# Mutating a minibinder against a Chloroflexota restriction endonuclease

The target was a restriction endonuclease from a Chloroflexota bacterium: MMFRWGLNGSSGRALRAEAHHVMASVRELSWEGYSSLIADIFRRRGHAVFAGEGPDSDVIDMELSRDGAGRLLVNCQLRGMRQISTAPLEEMVMVAERNGADAVLLITDGDFSPEAHSFAAGHPLILVDGDALLELVLELTLGNESERRVGTRIARLFNRGAFN

The starting design was a minibinder of 79 residues: MSEEEIRAAFAETLARLERFAERGGSLADLRELLRDAKPFVETGDEPFGALFRVGMRIVRSGDPEEHYEIATDFLARIL

Predicted structure:
């Protein structure tokens, strides 16, 4: 959970209105703007981001590199659809296997069908729907101050020598 | 907390998650374990990588399916 839940009813309504506005803006982005936003989300989280290459580059939009995570492939082409069926997932399982991927992130601004969720279980797929995408976007812009403060303190202890 | 105490706490949390990945458990147990693990994600690449790998083991098992939902939500948020 990337957000602090407040008990303020006025703040809750304002936050929901802002959330709706943010997603409307995301849905209006050009392809370049949308893919850049997604890349920025992952860069902020410590990933190096590379363009998809090779014979599957038409369905691999980017590859994420971060120590310990292995090969992570991203498909974020599923825009403007209300509900995603199993067919794109079946394709991306085959893509993952052909490319030796440890996981594939499938990102949409819509929803995944119940059948898609059932299919994904047991496969190297991480499904990011519109609600999850919104949370990632809000974390990029607003942050989580309490968790950042704790994480920074712990990171300083674990990574003491890395910044000298 | 001392650095030694933090490293020990992470090692214990990771060991509990690894046992969960091997043996299973209740959905409530999984939710609690992932909540306990989340603060360590931001401490560096080693804790992130270890937590990502155990999360993917739970996702790839696929059984029970409700564990997949919790594990993939966790993975989507730590990525």
């Amino acid at each position: 959970m990337m957000f602090r839940w407040g008990l303020n009813g006025s703040s809750g309504r304002a936050l929901r209105a802002e959330a709706h506005h943010v997603m409307a803006s995301v849905r209006e982005l050009s392809w370049e703007g949308y893919s850049s936003l997604i890349a920025d989300i992952f860069r902020r989280r410590g990933h190096a981001v590379f363009a998809g290459e090779g014979p599957d580059s038409d369905v691999i939009d980017m590859e994420l590199s971060r120590d310990g995570a292995g090969r992570l492939l991203v498909n974020c082409q599923l825009r403007g659809m209300r509900q995603i069926s199993t067919a794109p997932l079946e394709e991306m399982v085959m893509v993952a296997e052909r490319n030796g991927a440890d996981a594939v992130l499938l990102i949409t601004d819509g929803d995944f069908s119940p059948e898609a969720h059932s299919f994904a279980a047991g496969h190297p797929l991480i499904l990011v729907d519109g609600d999850a995408l919104l949370e990632l976007v809000l974390e990029l812009t607003l942050g989580n101050e309490s968790e950042r403060r704790v994480g920074t303190r712990i990171a300083r202890l674990f990574n003491r020598g890395a910044f000298n | 907390m001392s650095e030694e105490e933090i490293r020990a706490a992470f090692a214990e949390t990771l060991a509990r998650l690894e046992r969960f990945a091997e043996r299973g458990g209740s959905l409530a147990d999984l939710r609690e374990l992932l909540r306990d693990a989340k603060p360590f994600v931001e401490t560096g690449d080693e804790p992130f990588g270890a937590l990502f790998r155990v999360g993917m083991r739970i996702v790839r098992s696929g059984d029970p399916e409700e564990h997949y939902e919790i594990a993939t939500d966790f993975l989507a948020r730590i990525l």

The binder engaged the target mainly through helices 3 and 4. The target site centred on hydrophobic strand residues, including L72, A103, L105 and I126, bordered by helices and by loops around R66 and P124. All structures and binding effects described here were computed, not measured, and remain predictions however plausible they look.

## F to W at position 52

The first candidate enlarged F52 in helix 3, which rested against target A69, L72 and I126. The result was a predicted loss against the starting design. W52 kept those contacts and reached target A103, but binder M56 lost touch with target I126. The larger ring may have crowded its neighbour.

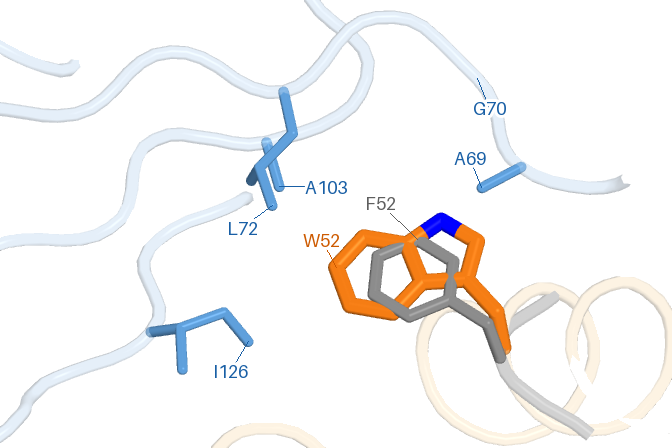
F to W at position 52, with the old side chain gray, the new one orange, and target A69, L72, A103 and I126 blue. These views use one predicted model apiece and draw its polar contacts as dashes; the discussion ignores those that don't recur across predictions.

## G to M at position 62 and L to I at position 75

G62, in a binder loop, grazed target A121 and G122, while L75 in helix 4 lay against target I126. Mutating both brought a large predicted loss. I75 reached target V128 and L136, but M62 found little to touch. The binder shifted, losing the backbone hydrogen bond between its V59 and target G122. That rearrangement may have outweighed the new contacts, and either mutation could have caused it.

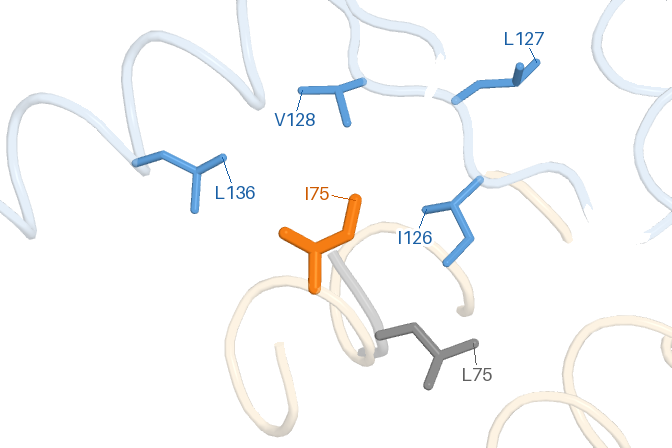
L to I at position 75, with target I126, V128 and L136.

## R to S at position 53 and V to A at position 59

In helix 3, R53 hydrogen-bonded to the backbone of target G68, and V59 made its backbone bond with target G122. Shortening both gave a predicted loss. S53 had no lasting target contact, and A59 only brushed G122. Weaker anchoring to both target loops was a likely cause, though the two effects were not separated.

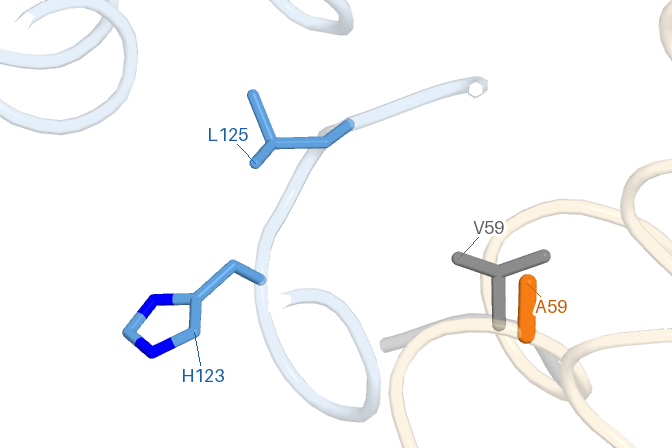
V to A at position 59, with target H123 and L125.

## Y to R at position 68

Y68 in helix 4 sat against target A120 and A121. With arginine there, the predicted loss was large. R68 kept only A121, the binder moved, and its V59 lost the bond to target G122. A flexible, charged chain probably covered these small nonpolar residues less well than a ring.

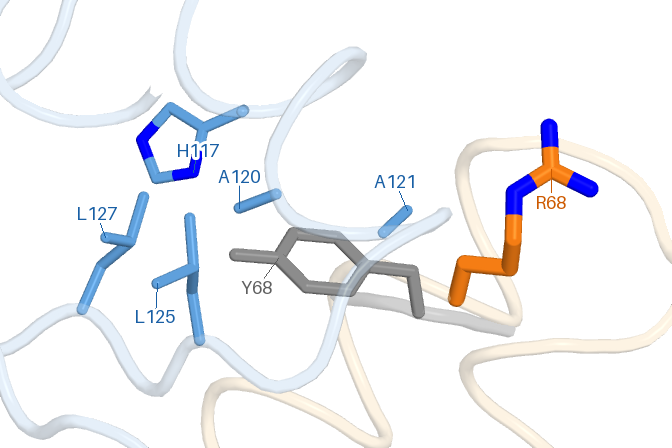
Y to R at position 68, with target H117, A120 and A121.

## R to K at position 60

R60 in helix 3 leaned on target P124. Lysine, which preserves the positive charge, produced a predicted loss. K60 still touched P124, so the contacts did not explain the difference.

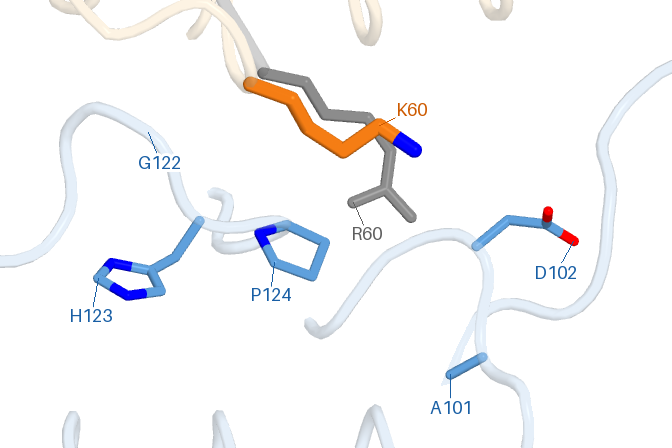
R to K at position 60, with target D102 and P124.

## G to S at position 49 and E to R at position 65

G49 in helix 3 skimmed target D67 and G68, and E65 in helix 4 touched target S118. This candidate showed a large predicted loss. S49 hydrogen-bonded to the backbone of target G68 and R65 to target S118, while binder R53 lost its own bond to G68. Serine may have displaced an existing partner, or the charge reversal may have been costly. New hydrogen bonds alone did not guarantee improvement.

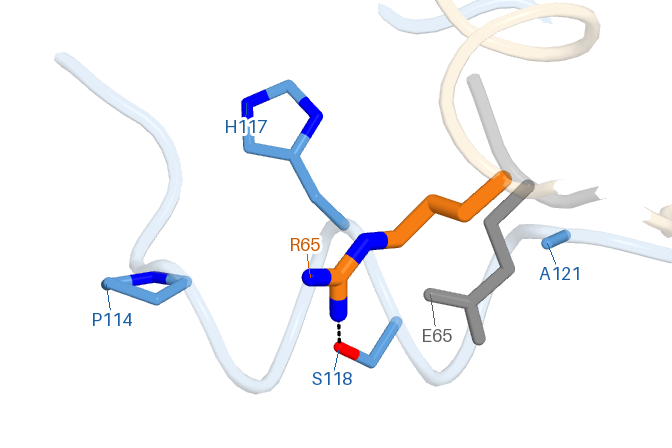
E to R at position 65, with target H117, S118 and A121.

## E to H at position 42 and R to E at position 60

E42 in helix 2 had only glancing contact with target E147, R148 and G151, while R60 met target P124. A large predicted loss followed. H42 made no stable target contact, E60 stayed against P124, and the binder shifted. A negative charge near target D102 may have been unfavorable, although the mutation at position 42 could also have contributed.

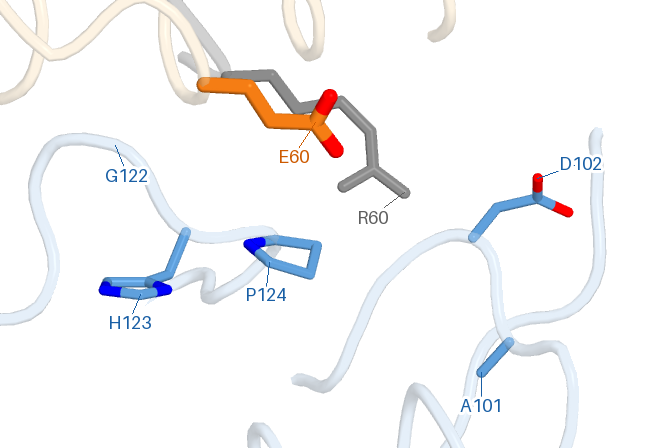
R to E at position 60, with target D102 and P124.

## F to H at position 48

F48 in helix 3 lay across target R66 and A69. Histidine led to a predicted loss. H48 gained a hydrogen bond to R66 but no longer touched A69, suggesting that the larger, nonpolar ring suited this loop better.

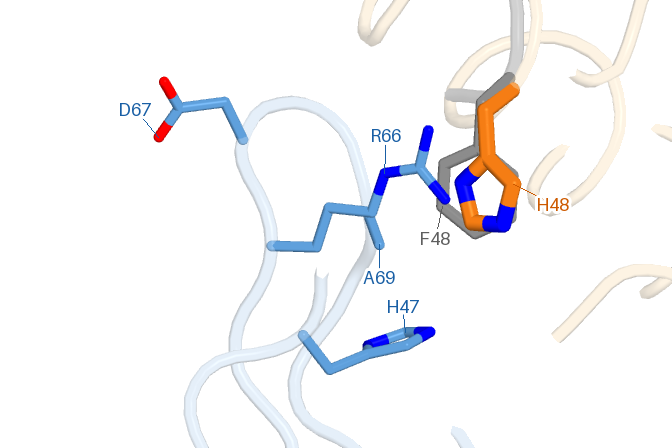
F to H at position 48, with target H47, R66 and A69.

## Y to Q at position 68

This candidate put a neutral amide in place of the Y68 ring that covered target A120 and A121. It registered a predicted loss, smaller than that with arginine. Q68 likewise kept A121 and gave up A120, again pointing to the value of a broad aromatic surface.

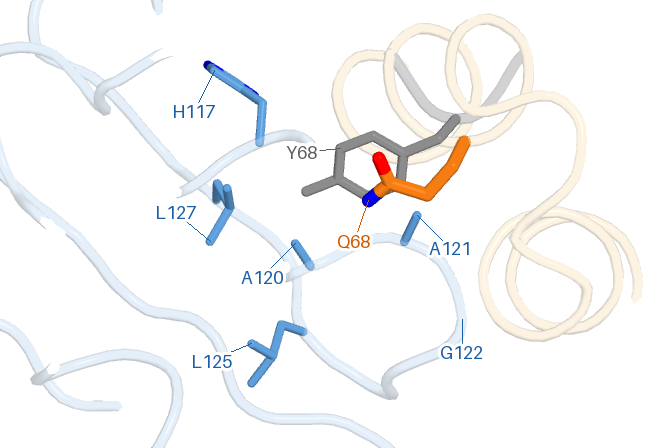
Y to Q at position 68, with target H117, A120 and A121.

## L to F at position 79

L79, the binder's last residue, touched target F42 and L105, and its backbone hydrogen-bonded to target H47. The mutation came out as a predicted loss. F79 additionally reached target L72 and I126, but its backbone bond switched to target R45 and the binder moved. Making room for the ring may have compromised the overall fit.

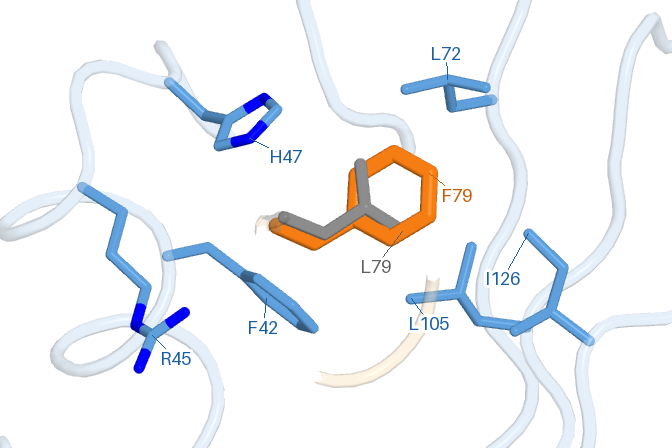
L to F at position 79, with target F42, L72, L105 and I126.

## M to E at position 56

M56 in helix 3 nestled among target A103, P124 and I126. Glutamate caused a large predicted loss, leaving the starting design as the running best. The candidate could not be placed reliably on the target. The likely problem was the cost of burying a charge among nonpolar side chains.

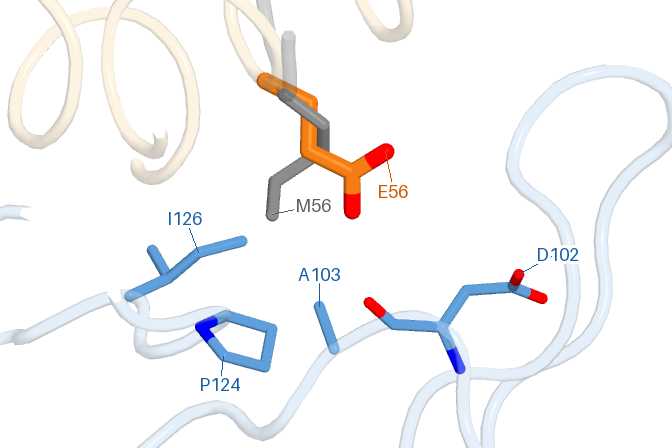
M to E at position 56, with target A103, P124 and I126.

## T to N at position 72

T72 in helix 4 made only light contact with target L125 and I126. Asparagine delivered a predicted gain, and this candidate became the running best. N72 settled against target L127 and hydrogen-bonded to its backbone, while binder L79 gained contacts with target R45 and L72. The longer polar side chain probably reached a strand backbone group that threonine could not.

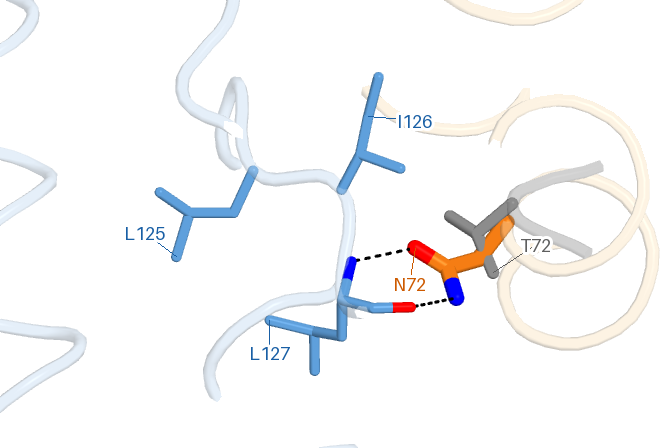
T to N at position 72, with target L125, I126 and L127.

## N to F at position 72

Next, phenylalanine replaced the N72 that bonded to target L127. Against the new running best, this was a large predicted loss, and no trustworthy bound arrangement emerged. The phenylalanine side chain cannot make that hydrogen bond and may also have been too bulky.

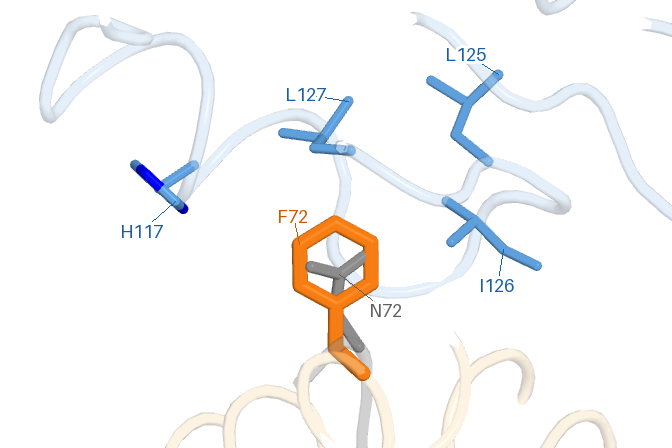
N to F at position 72, with target H117, L125, I126 and L127.

## Y to R at position 68, alongside N72

With N72 carried forward, arginine again replaced Y68 over target A120 and A121. Once more the predicted loss was large. R68 hydrogen-bonded to the backbone of A121, but the bonds from binder V59 to target G122 and from binder N72 to target L127 disappeared. The tyrosine seemed to help hold its neighbours in position.

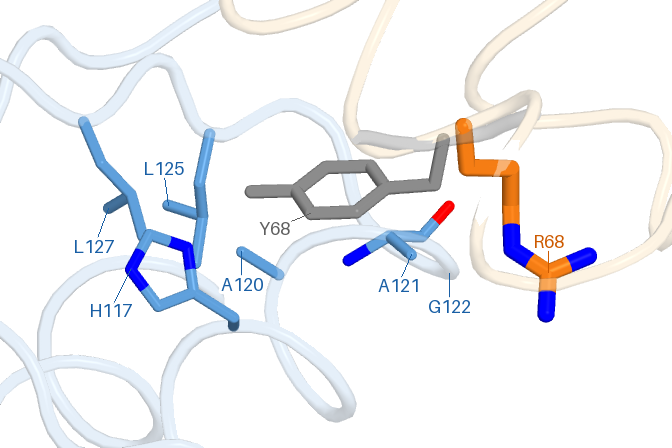
Y to R at position 68, with target A120, A121, G122 and L127.

## D to E at position 45

Binder D45 in helix 3 formed a salt bridge with target R66 while lying against the negatively charged target D67. Lengthening it by one carbon resulted in a large predicted loss. The binder's placement became too uncertain to read contacts from. Perhaps the longer acid could not meet R66 without greater repulsion from D67.

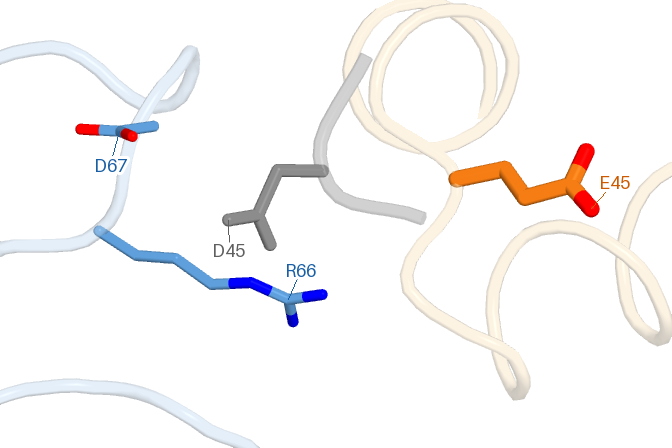
D to E at position 45, overlaid on the earlier design's pose, with target R66 and D67.

## G to A at position 49 and E to R at position 69

G49 in helix 3 scarcely reached target D67 and G68, and E69 in helix 4 just brushed target H117. Together the mutations yielded a large predicted gain, and both joined the running best. A49 rested on target G68. Binder R69 and Y68 each touched and hydrogen-bonded to target H117.

Alanine may have filled a small gap and steadied the helix while sparing the binder's R53 bond, which the serine-containing candidate had lost. Arginine plausibly supplied the reach to engage H117. Neither mutation was tested alone, so the credit belonged to the pair.

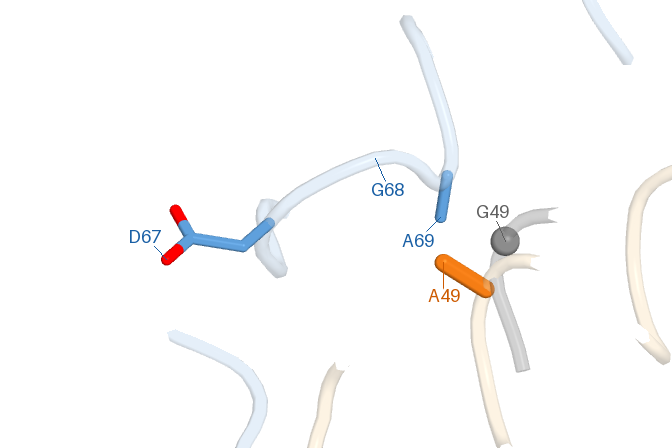
G to A at position 49, with target D67, G68 and A69.

## The resulting design

The best design carried G to A at position 49, E to R at position 69 and T to N at position 72, for a large predicted gain over the start and a confidently modelled interface.

Its sequence was: MSEEEIRAAFAETLARLERFAERGGSLADLRELLRDAKPFVETGDEPFAALFRVGMRIVRSGDPEEHYRIANDFLARIL

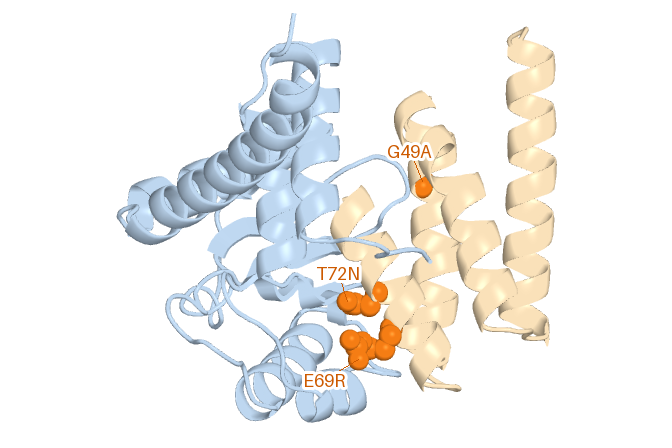
The final complex, with the target pale blue, the binder pale orange and the side chains that differ from the start as orange spheres.

## What this target wants from a binder

The predictions favored a nonpolar core of well-fitted side chains. Binder F48 and F52 covered the target surface around A69, M56 and L75 met target I126, and L79 met target L105. Position 68 did best with tyrosine over target A120 and A121.

Around that core, they favored polar groups of the appropriate length: aspartate at 45 for target R66, asparagine at 72 for the backbone of target L127, and arginines at 53 and 60 for the backbones of target G68 and D102. Binder V59 held target G122 through its backbone, and a small alanine at 49 was favored in combination with arginine at 69.

The changes to avoid, by these predictions, were an acid at 56, a longer acid at 45, lysine at 60, histidine at 48, loss of the ring at 68, and extra aromatic bulk at 52, 72 or 79. An added contact seldom helped when the binder shifted or gave up established hydrogen bonds.